The target is the conjugative transfer signal peptidase TraF from Succinivibrio.

Target sequence: MKTLLLTLLFLFLSATSYYLDIWFNITPSIPQGIYRLSKNENEIKNDSIILFCLNNKYAEIAKARKYISPGKCRKGLSPIGKHVIASYPDKVKINNNGIYINGKLVENTRPLPQDKEGRNLIHSELYKTLKQDEYIVASSKEDSFDSRYYGIIERKDIEGKLKEILVF

Starting nanobody, numbered sequentially along the chain: QVQLVESGGGLVQPGGRLRLSCAASGFTLPPVFMQWYRQSPGTERELVAAILSDGSLIDYGDSVKGRFTISRDNAKTTVYLEMNSLKPEDTATYYCSAIANGYEYWGRGTQVTVSS

A model of the two together, with the target as the first chain:
């Protein structure tokens, strides 16, 4: 009896601990699966998957048009997971043709002119070398809602890196 | 109560000029994003121009680039559309739109007619 209760308590505490650190992804931007959130990561680099809050001026548009679900970010949006495709010291250009990294156009990053409801999608216009706290995120999907629209993601808005536990 | 009121429409000759205004009222802070759309009978609504609250990003529809200019008066929560070199194909109802507090608002529109 006591051994069973201790086992159940251990499983509950273990599940609670993993729940706090475990992130389930059901969005199309990164592979569906179970991820671990690694907070306070010292190095975020190209190809890292990050969890971040959209807190720049585009957040109000995303909220009004419901591009991102309501959530715990300070602008009232859910955190989103995306691949980092550029970081310091990459040179980035974003225009109506897409995202260029060090002079090379990234495939499938052309911004759509309108959303599914026929409303305009303002894309980012950007040409600079990234600073150490600046990142560009995108996916290979043509309809990804990423840096082609909202531009730079700053380190202060990044919750951490997502590390794969189980990808389906 | 939030209101968007468009004004400045009317009848004008080809090559003429008009200035549309959209006065936003009932907002406690200036809207983050303001836009002009237009719609002719039998067509879908199309973007004319858009501007962010800080003026950092301005967008124009392809058919009006170089002829129309959007601007904002930060003190009055008013957005303007300067229309130059008007063509018959610019004939439409022009609508103002604003995004604030997580909602998108629309005006009732103002008619612009470009005809001889």
């Amino acid at each position: 009896m006591k051994t069973l209760l201790l086992t159940l308590l251990f499983l509950f505490l273990s599940a609670t601990s993993y729940y706090l650190d475990i992130w389930f992804n059901i969005t199309p931007s990164i592979p569906q699966g179970i991820y671990r959130l690694s907070k306070n990561e010292n190095e975020i680099k190209n190809d890292s998957i990050i969890l971040f809050c959209l807190n720049n001026k585009y957040a109000e548009i995303a909220k009004a048009r419901k591009y991102i679900s309501p959530g715990k970010c300070r602008k009232g949006l859910s955190p989103i997971g995306k691949h980092v495709i550029a970081s310091y010291p990459d040179k980035v250009k974003i225009n109506n043709n897409g995202i260029y990294i060090n002079g090379k156009l990234v495939e499938n990053t052309r911004p759509l002119p309108q959303d599914k409801e026929g409303r305009n999608l303002i894309h980012s216009e950007l040409y600079k070398t990234l600073k150490q706290d600046e990142y560009i995120v995108a996916s290979s999907k043509e309809d990804s809602f990423d840096s082609r629209y909202y531009g730079i993601i700053e380190r202060k808005d990044i919750e951490g890196k997502l590390k794969e536990i189980l990808v389906f | 109560q939030v209101q968007l009121v468009e004004s400045g429409g009317g009848l004008v000759q080809p090559g003429g000029r008009l200035r549309l205004s959209c006065a936003a009222s009932g907002f406690t802070l200036p809207p983050v994003f303001m836009q002009w759309y237009r719609q002719s009978p039998g067509t879908e609504r199309e973007l004319v121009a858009a501007i962010l609250s800080d003026g950092s990003l301005i967008d124009y529809g392809d058919s009006v680039k170089g002829r129309f200019t959007i601007s904002r008066d930060n003190a009055k929560t008013t957005v303007y559309l300067e229309m130059n070199s008007l063509k018959p194909e610019d004939t439409a109802t022009y609508y103002c739109s604003a995004i604030a507090n997580g909602y998108e608002y629309w005006g009732r529109g103002t008619q612009v007619t470009v005809s001889s």

Nothing here is measured in an assay: every structure and every effect on binding is a model's prediction.

Q: How does the nanobody fare with asparagine 101 to serine, in CDR3?

A: The calculation rates it about the same. Asn101 only grazes the target's Glu60, while Ser101 makes a backbone hydrogen bond to it, with no evident benefit. The starting sequence remains the working design.

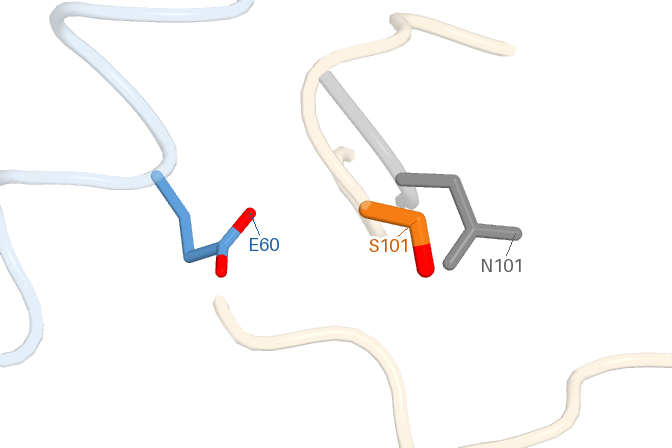
Asparagine 101 to serine near target Glu60, with the old side chain in gray, the new one in orange and the target in blue. Here and below, any dashes link polar atoms that lie close in one sampled model; the text counts only contacts that most of the models share.

Q: What comes of isoleucine 99 to methionine, also in CDR3?

A: This mutant is disfavored by the calculation. Ile99 rests against Glu60, Ile61 and Ala64 on a target helix, and with methionine the nanobody can no longer be placed reliably. Both residues are hydrophobic, so isoleucine's compact, branched shape may be what matters.

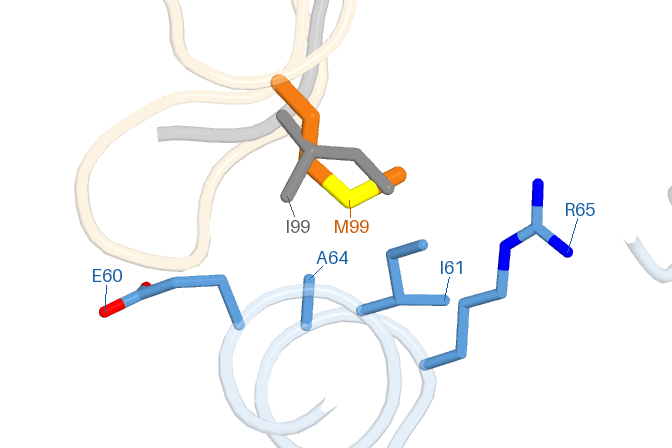
Isoleucine 99 to methionine, with target Glu60, Ile61, Ala64 and Arg65.

Q: And isoleucine 99 to arginine?

A: The calculation disfavors it too, and the binding geometry is uncertain. Arginine could in principle pair with target Glu60, but it also brings a long, charged chain to nonpolar Ile61 and Ala64. Both replacements suggest a preference for a compact hydrophobe, and Ile99 stays.

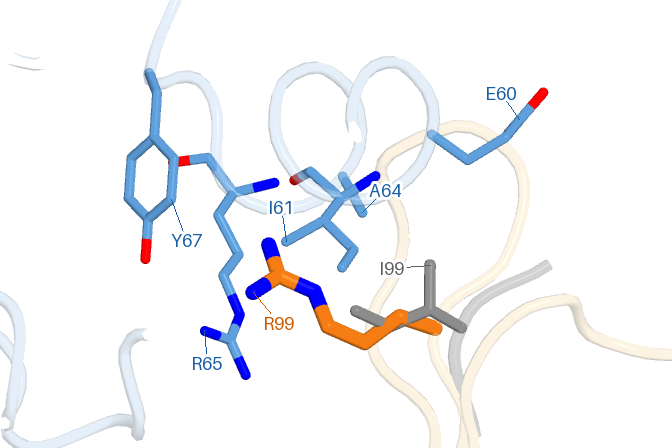
Isoleucine 99 to arginine, overlaid on the earlier design's pose, with target Glu60, Ile61, Ala64, Arg65 and Tyr67.

Q: What happens when valine 32 to leucine and phenylalanine 33 to methionine, in CDR1, join aspartate 59 to glutamate, in CDR2?

A: The mutant is neither favored nor disfavored, and is not kept. Leu32 adds target Ile61 to valine's contact with Glu60, whereas Met33 gives up Ile61 and retains Ile122. Asp59 lay against target Ile122, but Glu59 only brushes it and Asn120.

Elsewhere, the binder's Gly102 gains a backbone-to-backbone hydrogen bond with target Ala64, its Glu104 gains a salt bridge to target Arg119, and its Ile99 loses contact with Ala64. Gains and losses may simply cancel.

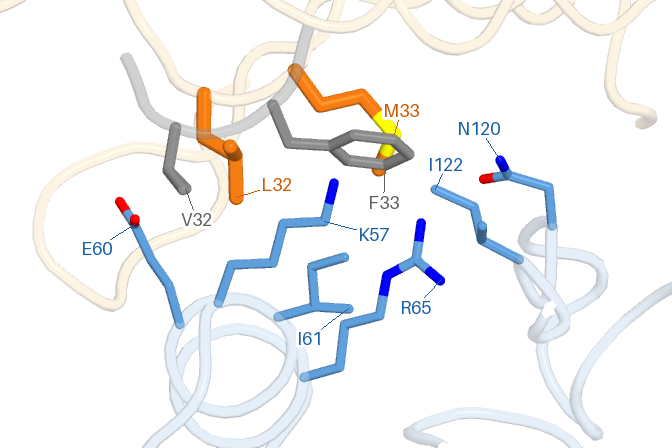
Phenylalanine 33 to methionine and valine 32 to leucine, with target residues including Glu60, Ile61 and Ile122.

Q: What is the effect of glutamate 104 to tyrosine, in CDR3?

A: It is disfavored by the calculation. Glu104 forms a salt bridge with target Arg65, which a neutral tyrosine cannot reproduce, and the mutant yields no dependable complex. The negative charge is probably useful here, and glutamate is retained.

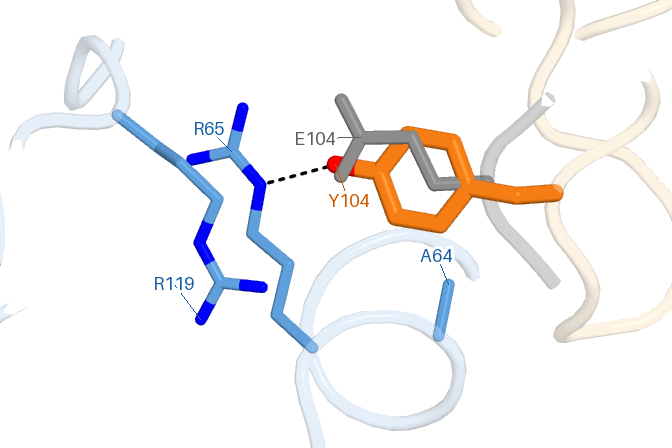
Glutamate 104 to tyrosine, with target Ala64, Arg65 and Arg119.

Q: How does phenylalanine 33 to tyrosine, in CDR1, compare?

A: The calculation favors it, and Tyr33 enters the working design. The ring still lies against Ile61 on the target's helix and Ile122 on its loop, while the added hydroxyl hydrogen-bonds to target Asn120. The gain likely comes from adding a polar contact without sacrificing hydrophobic packing.

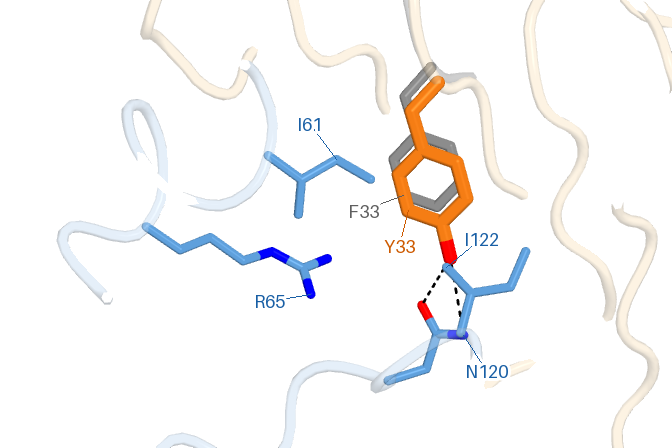
Phenylalanine 33 to tyrosine, with target Ile61, Arg65, Asn120 and Ile122.

Q: What follows from glycine 102 to arginine, in CDR3?

A: This substitution is strongly disfavored and is dropped. Gly102 skims the target's Glu60, Lys63 and Ala64, and with arginine the model finds no convincing arrangement. There may be little room beside the helix, the charge may repel Lys63, or the binder's loop may need glycine's backbone freedom.

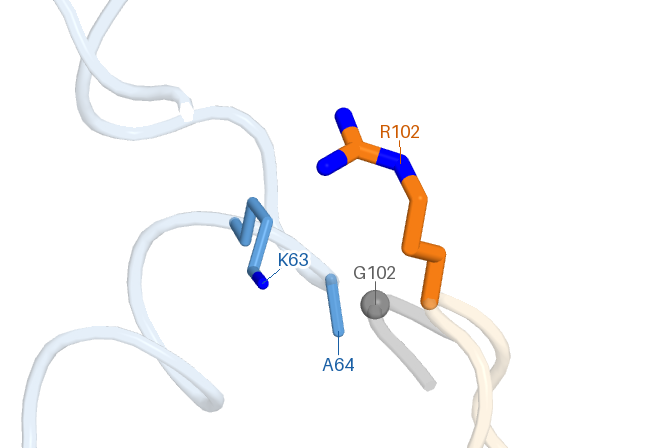
Glycine 102 to arginine, with target Lys63 and Ala64.

Q: What does aspartate 59 to arginine do in CDR2?

A: The calculation is essentially indifferent, so Asp59 stays. In the working design, aspartate makes only glancing contact with target Asn120 and Ile122. Arginine reaches farther, lying against target Pro113 and hydrogen-bonding to the backbones of Pro113 and Leu121. The position tolerates a charge reversal, but the contacts do not explain why these extra bonds bring no gain.

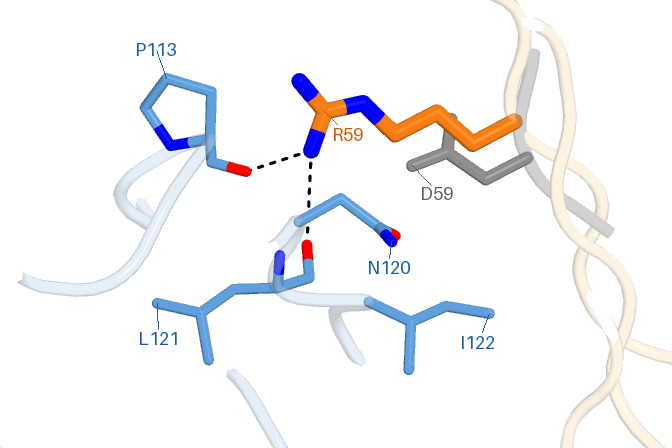
Aspartate 59 to arginine, with target Pro113, Asn120, Leu121 and Ile122.

Q: How does a mutant fare with aspartate 59 to phenylalanine, in CDR2, plus alanine 100 to lysine and glycine 102 to aspartate, in CDR3?

A: It is heavily disfavored by the calculation and set aside. The original residues touch the target only lightly: Asp59 at Asn120 and Ile122, Ala100 at Glu60, and Gly102 along the helix. The mutant's placement is too uncertain to give contacts. Losing glycine is a plausible cause, given the result with Arg102, but the substitutions cannot be separated.

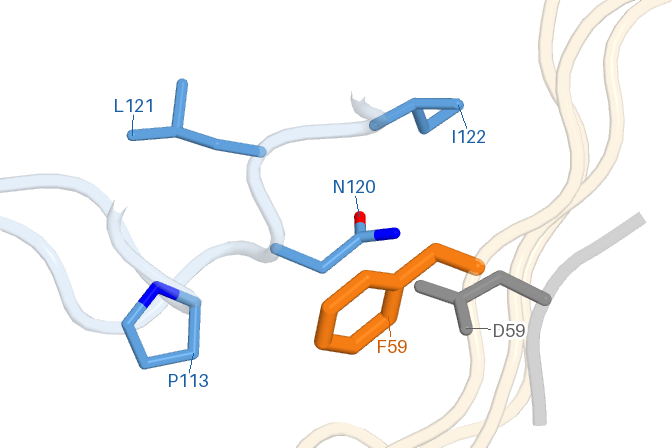
Aspartate 59 to phenylalanine, with target Pro113, Asn120, Leu121 and Ile122.

Q: What about tyrosine 33 to tryptophan, in CDR1?

A: Tryptophan is disfavored, so tyrosine remains. Tyr33 spans target Ile61 and Ile122 and bonds to Asn120, whereas the mutant has no well-defined binding mode. The larger indole may fit poorly between helix and loop, and it lacks tyrosine's hydroxyl.

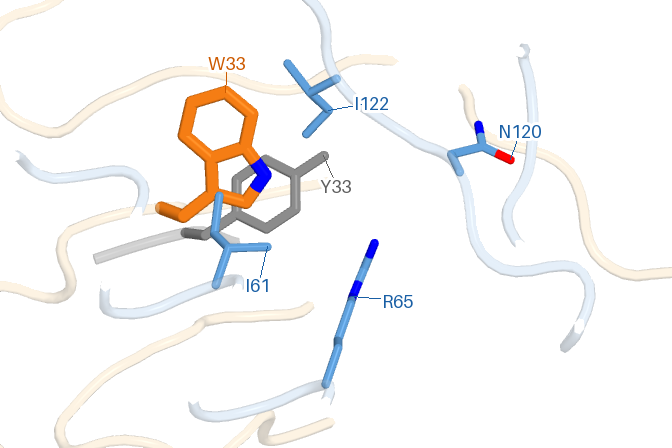
Tyrosine 33 to tryptophan, with target Ile61, Arg65, Asn120 and Ile122.

Q: What results from leucine 52 to phenylalanine, in CDR2?

A: The mutant is favored by the calculation, and Phe52 joins Tyr33 in the working design. Leucine scarcely reaches target Ile61, while phenylalanine settles against Lys57, Tyr58, Ile61 and Ile122. Its broad ring appears to cover a largely nonpolar patch that leucine leaves open.

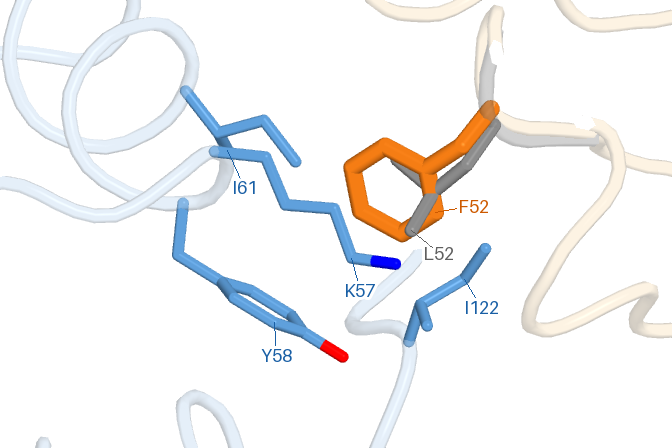
Leucine 52 to phenylalanine, with target Lys57, Tyr58, Ile61 and Ile122.

Q: What if glutamine 35 to serine, in CDR1, accompanies phenylalanine 52 to tryptophan and aspartate 54 to glutamine, in CDR2?

A: The calculation strongly disfavors the combination, which is not carried forward. In the working design, Gln35 hydrogen-bonds to target Arg65, Phe52 covers the patch around target Ile61, and Asp54 forms a salt bridge with target Lys57. No trustworthy complex emerges for the mutant. Serine may be too short, tryptophan may be too bulky, and glutamine lacks the charge, so any of them could contribute.

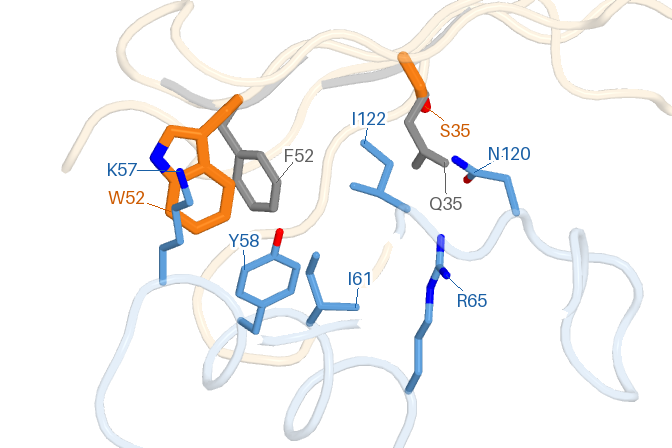
Phenylalanine 52 to tryptophan and glutamine 35 to serine, overlaid on the earlier design's pose, with target residues including Lys57, Tyr58, Ile61 and Arg65.

Q: Within CDR2, what comes of phenylalanine 52 to glycine, serine 56 to threonine and aspartate 59 to glutamine?

A: Together they are disfavored, leaving the working design unchanged. Gly52 loses the ring's packing, and Thr56 lacks serine's hydrogen bond to target Lys57. Gln59 keeps contact with target Ile122 and adds hydrogen bonds to Asn120 and His123. Meanwhile, the binder's Tyr33 loses its bond to Asn120, and its Ile99 parts from target Ala64. The new polar contacts apparently cannot offset the combined losses.

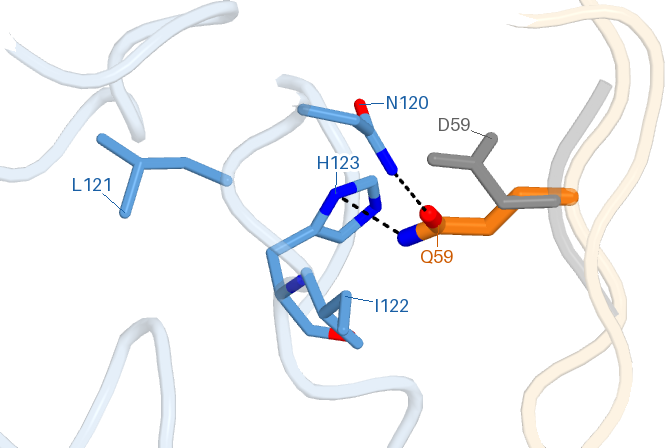
Aspartate 59 to glutamine, with target Asn120, Leu121, Ile122 and His123.

Q: How does the design respond to aspartate 59 to proline, in CDR2, with tyrosine 103 to valine and glutamate 104 to glycine, in CDR3?

A: The mutant is disfavored by a wide margin and discarded. Beforehand, Asp59 rests on target Ile122, Tyr103 grazes target Ala64, and Glu104 pairs with target Arg65. Afterward, the nanobody's position is unresolved. Losing the salt bridge would fit the result with Tyr104, although proline's backbone constraint or the smaller Val103 may also matter.

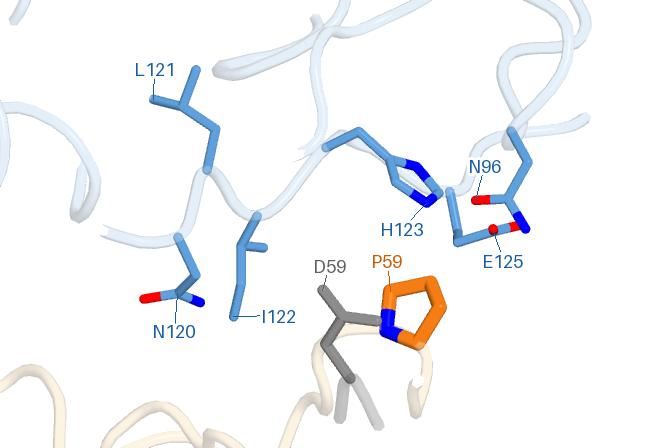
Aspartate 59 to proline, overlaid on the earlier design's pose, with target residues including Asn120, Leu121, Ile122 and His123.

Q: What happens with leucine 57 to glycine and isoleucine 58 to threonine, in CDR2, plus asparagine 101 to serine, in CDR3?

A: The calculation strongly favors this mutant, which becomes the working design. The binder's Leu57 lay against target Tyr58, Ile122 and Ser124, whereas Gly57 only brushes Ile122. Thr58 lightly touches Ile122 where Ile58 had no lasting contact, and Ser101 grazes target Glu60 as asparagine did.

The main gains lie at unchanged positions. The binder's Tyr33 now contacts target Leu121 and hydrogen-bonds to the backbone of Ile122. Its Asp59 gains a hydrogen bond to target Asn120, while its framework Tyr37 loses one. Smaller CDR2 side chains may let the target's loop settle more snugly. Ser101 alone made little difference in the starting design, but no single substitution can be credited here.

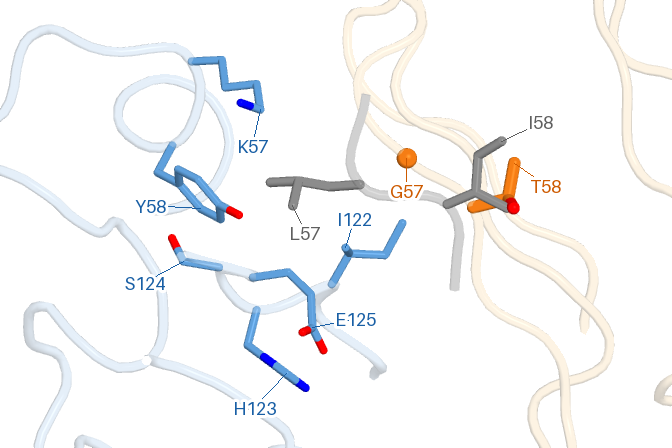
Leucine 57 to glycine and isoleucine 58 to threonine, with target residues including Tyr58, Ile122 and Ser124.

The best design overall carries Tyr33, Phe52, Gly57, Thr58 and Ser101. The calculation strongly favors it over the start and predicts its interface with confidence.

Final sequence: QVQLVESGGGLVQPGGRLRLSCAASGFTLPPVYMQWYRQSPGTERELVAAIFSDGSGTDYGDSVKGRFTISRDNAKTTVYLEMNSLKPEDTATYYCSAIASGYEYWGRGTQVTVSS

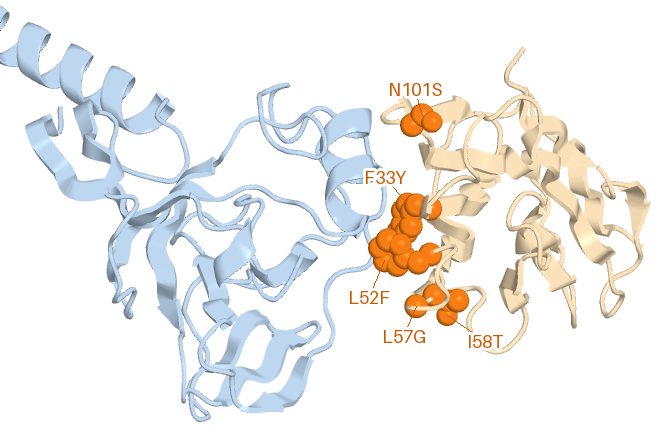
The whole final complex, with the target in pale blue, the binder in pale orange and side chains that differ from the start as orange spheres.

The predictions favor a binder that spans the target's helix, from Lys57 to Arg65, and its loop around Asn120 and Ile122. Aromatic residues link the two: tyrosine at binder position 33 combines packing with hydrogen bonds, and phenylalanine at 52 covers the patch around target Ile61 and Ile122. Along the helix, the predictions favor a branched hydrophobe at binder position 99 and glycine at 102, whose backbone bonds to target Glu60 and Ala64.

Polar contacts surround this core. The binder's Glu104 pairs with target Arg65 and Arg119, its Gln35 bonds to Arg65, its Ser56 to Lys57, and its Tyr37 and Asp59 to Asn120. Smaller residues at binder positions 57 and 58 are favored, at least together and with Ser101, while 59 tolerates either charge.

The changes to avoid, by these predictions, are tryptophan at 33, long flexible side chains at 99, replacing Gly102 and removing the charge at 104. Replacing Phe52 also looks risky, although that evidence comes from mutants with several substitutions and from the less favored leucine it displaced.